Target, a DUF479 domain-containing protein from Chloroflexota: MNWLAHLFLSDDDIEHRIGNIIADWVKGEARAQFSPGIQRGFASHRLIDLYTDAHPVVARSKARIESPFRRYAAILVDVFYDHFLAVDWEHYCKTPLREWTASVYAQLAAHGHRLPEQARAGLQRMADDDWLGSYATLDGIEATLRRMSRRLSRPNHLGEAAPQLTAHYAELRADFHDFFPELQAYARAVRTARSEFIMAVIP

Starting nanobody, numbered sequentially along the chain rather than by an antibody scheme: QVQLAESGGGLVQPGGSLRLSCSASGGIGTFHIVGWYRQAPGKQRELVASIYIPSSDYTNYADSVKGRFTISRDNVEKRVYLEMNNLKPEDTAVYYCNAHLDDTEYWGQGTQVTVSS

Predicted complex (target, then binder):
């Protein structure tokens, strides 16, 4: 899953949310310097991604991706699923997406002193341009894929893959709604699991 | 109603092996997280092994049991196992199966493992 889903699934606690969202910037031994609650968020992020990557519905979605984009199928499905979470937001959350994202941006800004500089800068750009809200539009998904493409070290076609969403739109949307309630149940298990289960995942 | 049941405990000599089994009425493989705890007399309960289902059956172990204990599942038998090898007297404890499904935690009644000459 991408940033919108990880923030949504960690809505219960600020440290859990911080760990979930900064996991992409903080790797390896650098994680040990954070509080236990943030380290729990790193573990949560990994468990959510492992569950997603192993799920047969997600495999079905990946199989819909066509050449020459098949090597990006995991990345594409993660981004496309955040699109459907944003588009169908009212099915999963009572608070309108715009209000919810504004509160998330304010919360992360208030805790900016706890974040590594690279993560703070990345999250500030996300907030300034409302990337989470933009996931609800095809233009926002295209922009997201172009940003991700520029971060890859080798020449690639990831920034050109947005038509894969529109080509399989109805099928991918149905797949998301089959998958996401199961992921929510798993995420609740991760939230309620004893700390020693979750902390064992980190090292 | 979901019920967890452990089996396979008993008396074994040091260096011996035992295989614990955990089952559930709806099948243990439907749970999200399964773990084995142990509690020795006068000590706190400790997690010794865990398996995350279906997260590619990712597993973790306490340092005190790494290389000796193996947690696994069998979807055909619908069981989670703890294979315990090279047992030591300090492994003597009641062993509990613990499982999470959604926001609900379940415990078994425990099975005694005694490692003594």
């Amino acid at each position: 899953m991408n940033w919108l889903a990880h923030l949504f699934l960690s809505d219960d606690d600020i440290e859990h949310r911080i760990g979930n969202i900064i996991a992409d910037w903080v790797k390896g031994e650098a994680r040990a310097q954070f509080s236990p609650g943030i380290q729990r968020g790193f573990a949560s992020h990994r468990l959510i991604d492992l569950y997603t990557d192993a799920h047969p519905v997600v495999a079905r979605s990946k199989a819909r991706i066509e050449s020459p984009f098949r090597r990006y199928a995991a990345i594409l499905v993660d981004v496309f699923y955040d699109h459907f979470l944003a588009v169908d937001w009212e099915h999963y959350c009572k608070t309108p997406l715009r209000e919810w994202t504004a509160s998330v941006y304010a919360q992360l800004a208030a805790h900016g002193h706890r974040l590594p500089e690279q993560a703070r800068a990345g999250l500030q750009r996300m907030a300034d341009d409302d990337w989470l809200g933009s996931y609800a539009t095809l233009d926002g998904i295209e922009a997201t894929l172009r940003r991700m493409s520029r971060r890859l070290s080798r020449p690639n076609h990831l920034g050109e893959a947005a038509p894969q969403l529109t080509a399989h739109y109805a099928e991918l949307r149905a797949d998301f709604h089959d998958f996401f309630p199961e992921l929510q149940a798993y995420a609740r298990a991760v939230r309620t699991a004893r700390s020693e289960f979750i902390m064992a995942v980190i090292p | 109603q979901v019920q967890l049941a452990e089996s396979g405990g008993g008396l074994v000599q040091p260096g011996g092996s035992l295989r614990l089994s955990c089952s559930a009425s709806g099948g243990i493989g439907t749970f999200h997280i399964v773990g084995w705890y142990r509690q020795a007399p006068g000590k706190q309960r400790e997690l010794v092994a865990s398996i995350y289902i279906p997260s590619s059956d990712y597993t973790n172990y306490a340092d005190s049991v790494k290389g000796r204990f193996t947690i696994s599942r069998d979807n055909v038998e619908k069981r989670v196992y703890l294979e315990m090898n090279n047992l030591k007297p300090e492994d003597t404890a009641v062993y509990y199966c613990n499982a999470h499904l959604d926001d609900t935690e379940y415990w078994g009644q425990g099975t005694q493992v005694t490692v003594s000459s």

The site is mostly helical. One target stretch supplies L47, L50 and Y51, while another runs from E182 to V201, with a nonpolar patch around V190 and F197 and charges at R188, R194 and E196. The nanobody starts with CDR2 across both stretches, CDR1 near the patch, CDR3 by the arginines, and several framework residues joining in. Every structure and binding verdict here comes from computation, with no experiment behind it. Each round mutates the best design so far, which I call the template.

Round 1 tries Y58F in CDR2 and D103E in CDR3, and modeling suggests that the binder loses affinity. Y58 lies against target L50 and V201; without its hydroxyl, the ring meets L50, Y51, A54 and Y186 in a shifted pose. E103 only grazes the target, as D103 does. Binder H32 loses target A185 and Y186, and binder Y37 loses its hydrogen bond to target E196, which may outweigh the new packing.

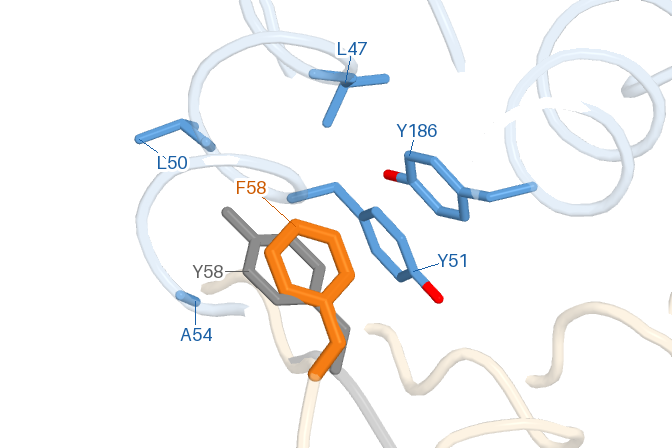
Y58F near target L50, Y51, A54 and Y186, with the old side chain gray, the new one orange and target residues blue. These views use one predicted model apiece and draw its polar contacts as dashes; the text goes by what most predictions agree on, which may be fewer bonds.

Round 2 combines H32Q, I53L and H100G, and versus the template this is probably a far weaker binder. The variant has no reliable placement, so only the old contacts can guide us. CDR1's H32 covers target A185, Y186 and A189, H100 meets target A193, and I53 is marginal. Removing both rings plausibly costs too much packing.

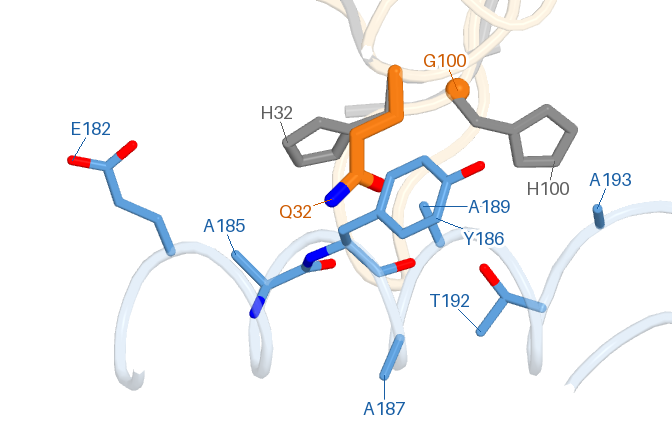
H32Q and H100G overlaid on the earlier pose, near target A185, Y186, A189 and A193.

Round 3 brings S55R, Y58N and H100K, and affinity is seemingly much lower, with no dependable pose. Asparagine offers little to replace Y58's ring against target L50 and V201. The two new positive charges may also be ill suited to the uncharged spots by target L50, Y51 and A193.

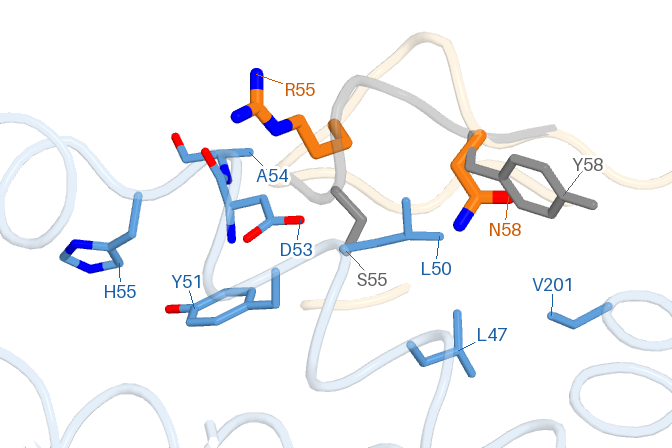
Y58N and S55R overlaid on the earlier pose, near target L50, Y51 and V201.

In round 4, with Y58R and D102I, predicted recognition of the target is far poorer, and the complex is unresolved. CDR3's D102 forms a salt bridge with target R188 and a backbone-to-backbone hydrogen bond with A189. Isoleucine cannot make that salt bridge, while R58 puts a charge where a ring meets nonpolar residues. Either could be responsible.

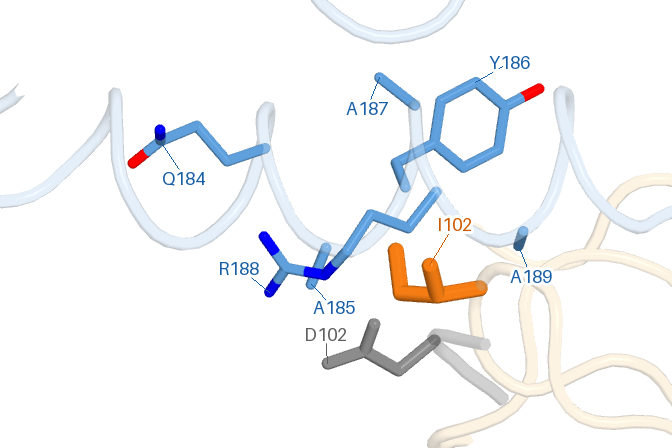
D102I overlaid on the earlier pose, near target A185, R188 and A189.

Round 5 introduces I33L in CDR1 and S56F in CDR2, and the modeled binder gains affinity. L33 keeps target F197 and trades V190 for A189. Where S56 merely brushes target A54, F56 rests against Y51, H55 and P56. The pose shifts, pairing binder R45 with target E196 but costing H32 its packing. Extra aromatic surface is a plausible explanation, though neither mutation is tested alone. Both enter the template.

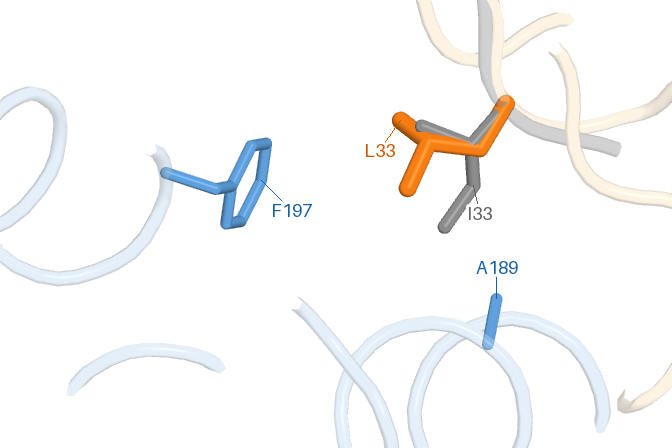
I33L beside target A189 and F197, with the old binder laid onto the new pose.

Round 6 adds S55Y and H100Q, giving what is probably the stronger binder. In the template, S55 hydrogen-bonds to target E182. Tyrosine keeps that bond and spreads its ring over target Y51, A54, H55 and P56. Q100 turns a glancing contact into packing on target A189 and A193, plus a hydrogen bond to T192. Another pose shift restores H32's contacts and breaks the R45 salt bridge. Both new side chains combine packing with hydrogen bonding, which may explain the gain, and both carry forward.

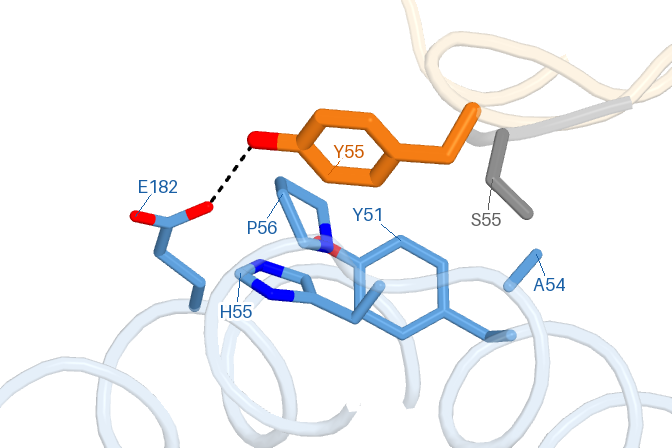
S55Y beside target Y51, A54, H55, P56 and E182, with the old binder laid onto the new pose.

Round 7 pairs P54G with Y58F, and affinity appears about the same in the model. Glycine gives up the proline's contact with target Y51, while F58 leaves target R46 and V201, keeps L50 and picks up Y51, A54 and Y186. As the pose moves, the R45 salt bridge returns and H32's packing goes. The gains and losses may simply cancel, and the template stays.

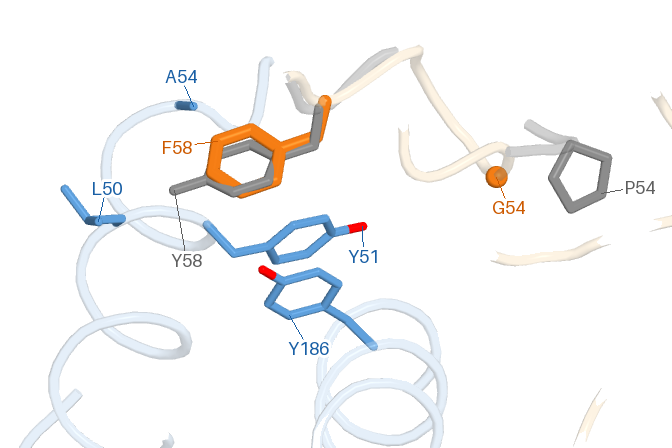
Y58F and P54G near target L50, Y51, A54 and Y186, with the old binder laid onto the new pose.

With G35R and P54I in round 8, computed recognition is much poorer and no trustworthy pose emerges. G35 sits just within reach of target F197, where an arginine could be both too large and too polar. Isoleucine also removes the backbone constraint of the proline that meets target Y51.

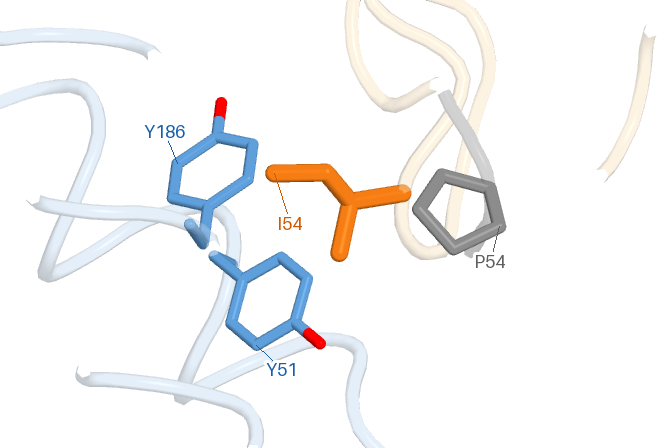
P54I overlaid on the earlier pose, near target Y51 and Y186.

Round 9 tests G35M and D102E, and modeling suggests a loss of affinity. M35 finds no lasting target contact. E102 keeps the salt bridge to target R188 but drops the backbone bond to A189, so charge alone may not be enough here. Framework residues Y37 and L47 also lose touch with target E196.

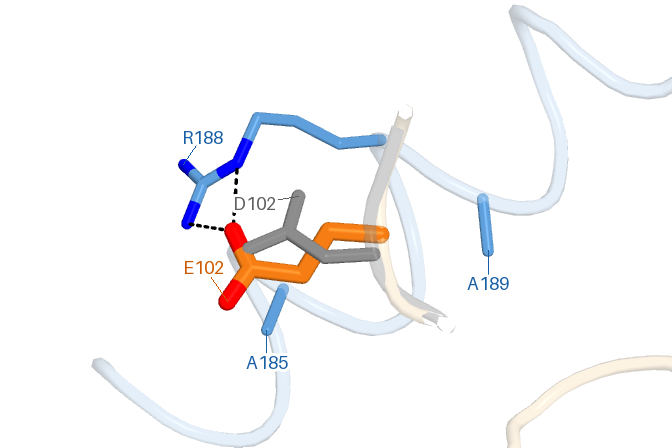
D102E beside target A185, R188 and A189.

Round 10 makes Y52N, Y58I and D102Y, likely a far weaker binder than the template. CDR2's Y52 contacts target L47 and V201 and hydrogen-bonds to the F197 backbone; asparagine replaces all that with a bond to Y186. I58 retains only target L50. Y102 still lies against target A185 and R188, but without the salt bridge or backbone bond. Several anchors seem to go at once.

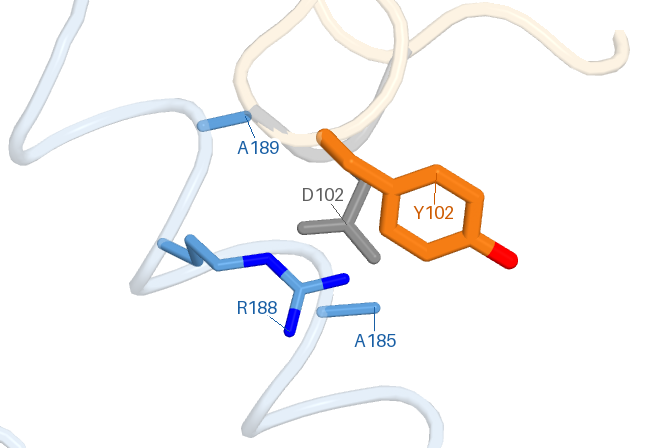
D102Y beside target A185, R188 and A189.

Round 11 carries H32F and Y52I, and predicted affinity is lower. F32 covers the same target residues as histidine. I52 keeps target L47 and adds Y186, but loses V201 and the bond to the F197 backbone. That makes position 52 my main suspect, since an aliphatic side chain cannot replace the tyrosine hydroxyl.

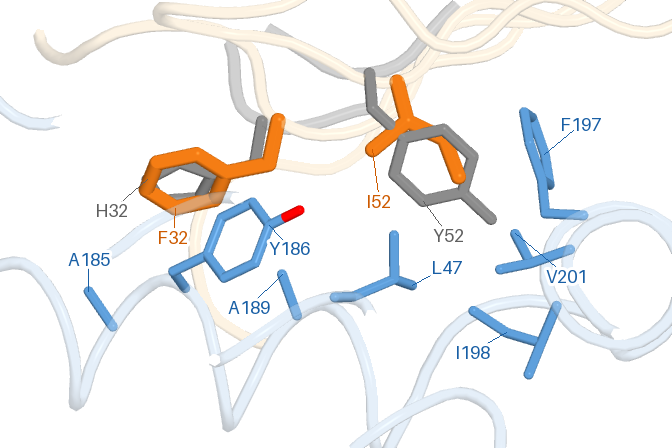
Y52I and H32F near target L47, A185, Y186, A189, F197 and V201.

In round 12, with H32M, N98A and D103E, modeled recognition improves. M32 keeps only target Y186, and CDR3's A98 gives up faint contacts with target R194 and F197. The longer E103 now settles against target R188 and T192. Meanwhile L33 gains target Y186 and V190, and Y52 adds a backbone hydrogen bond to Y186, although Y37 and Y55 lose their bonds to target E196 and E182. Closer seating around Y186 may be the benefit. D103E also appears in round 1's weaker variant, so I would credit the set, and all three join the template.

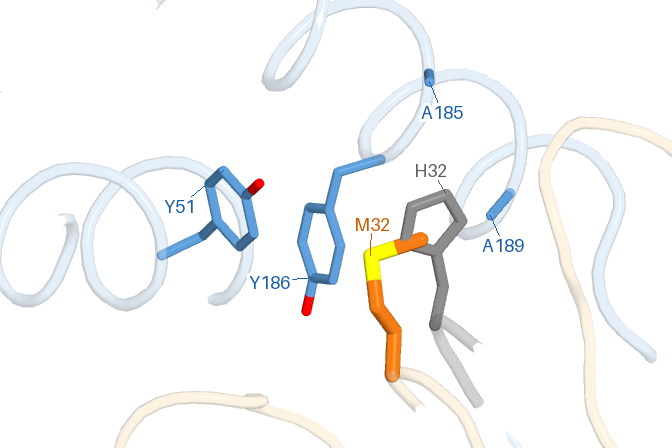
H32M near target Y51, A185, Y186 and A189.

Round 13 applies S50L, Y55I and F56E, and the binder is predicted to lose much of its affinity, with no convincing pose. Leucine may crowd the spot where little S50 meets target F197. Both rings near target A54 also disappear, and glutamate seems a poor substitute for F56 against nonpolar L50 and A54.

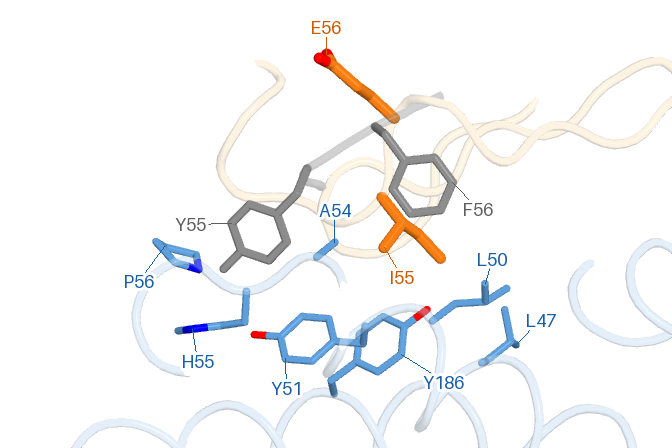
Y55I and F56E near target L50, Y51, A54, H55 and P56.

Round 14 has L33V, V34Y and Y52T, probably a much weaker binder, and its placement is uncertain. L33 and Y52 both reach target Y186 and F197, and shorter, branched replacements would be expected to fall short. V34 hardly meets the target, so a tyrosine there might instead disturb the nanobody itself.

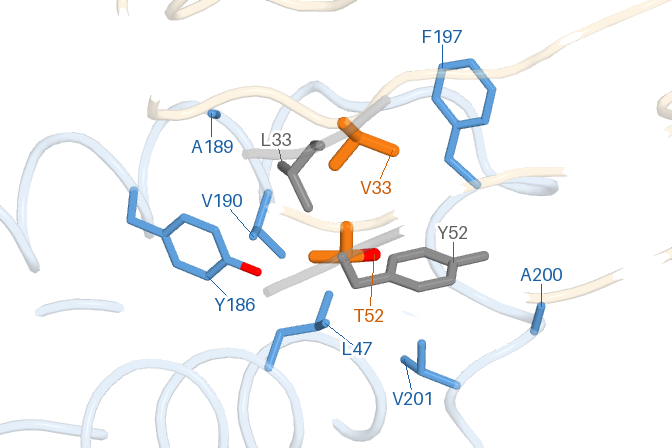
Y52T and L33V near target L47, Y186, V190, F197 and V201.

Round 15 uses S50D, D102N and E103K, and computed affinity is far lower, without a credible pose. The mutations remove both acids beside target R188, add a like charge there, and put a carboxylate next to target F197. All of that looks electrostatically costly.

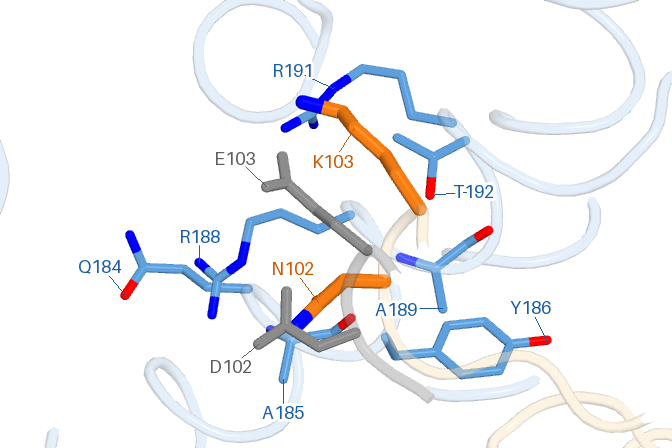
D102N and E103K overlaid on the earlier pose, near target R188, A189 and T192.

In round 16, D102Y and E105W give much poorer predicted recognition. Y102 holds only target A185. In CDR3, W105 lies against target R194 and F197 but cannot reproduce E105's salt bridge to R194. With both ion pairs gone and L33 losing target A189 and V190, the added aromatic surface apparently cannot compensate.

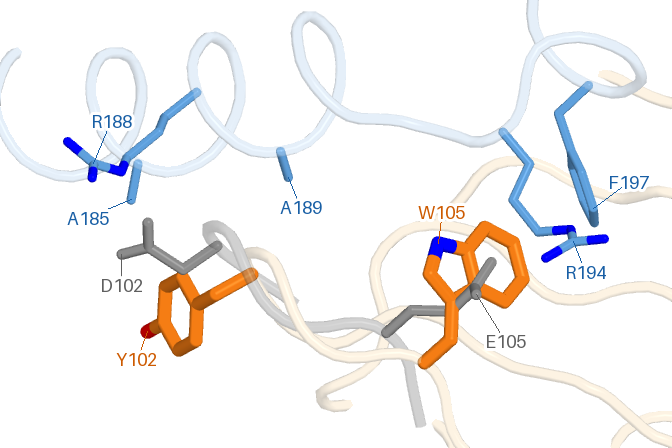
D102Y and E105W beside target A185, R188, A189, R194 and F197.

Round 17 couples D102I with E105W, and modeling suggests a large drop in affinity, with no settled pose. Again, neither replacement can form a salt bridge with target R188 or R194, which fits the idea that this edge wants acids.

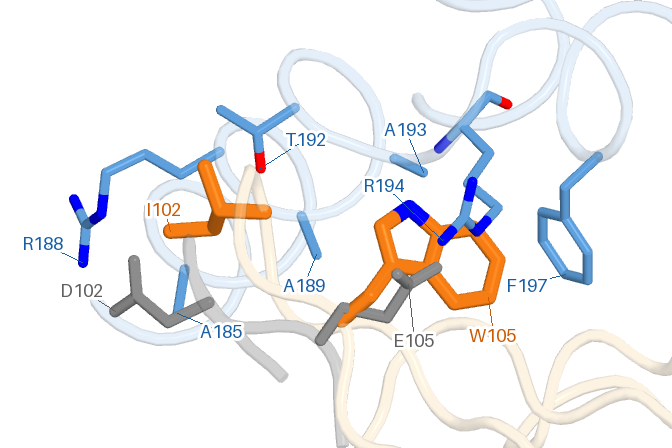
D102I and E105W overlaid on the earlier pose, near target R188, A189, R194 and F197.

The best design overall is the round 12 template, carrying H32M, I33L, S55Y, S56F, N98A, H100Q and D103E. Its interface is confidently modeled, and it is predicted to bind far better than the starting nanobody.

Final sequence: QVQLAESGGGLVQPGGSLRLSCSASGGIGTFMLVGWYRQAPGKQRELVASIYIPYFDYTNYADSVKGRFTISRDNVEKRVYLEMNNLKPEDTAVYYCAAQLDETEYWGQGTQVTVSS

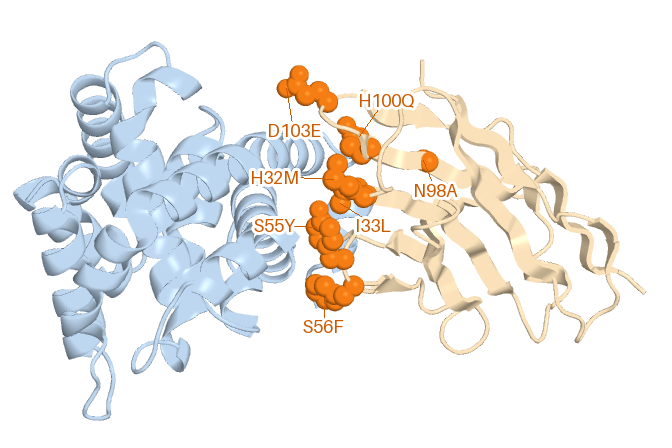
The final complex, with the target pale blue, the binder pale orange and side chains that differ from the start as orange spheres.

So what does this target want? The predictions favor a hydrophobic center, with binder L33 against target Y186, A189, V190 and F197, and Y52 supplying both a ring and hydrogen bonds. They favor aromatics at binder 55, 56 and 58, covering the target's L50 to P56 region. In CDR3 they favor a neutral hydrogen-bonding residue, Q100, by target T192, and acids facing the arginines: D102 and E103 at R188, and E105 at R194.

The mutations always come in groups, so single-position lessons remain inferences. Still, I would avoid replacing Y52 or D102, stripping the CDR2 rings, enlarging binder G35 or S50 beside target F197, or putting charges against the nonpolar surface.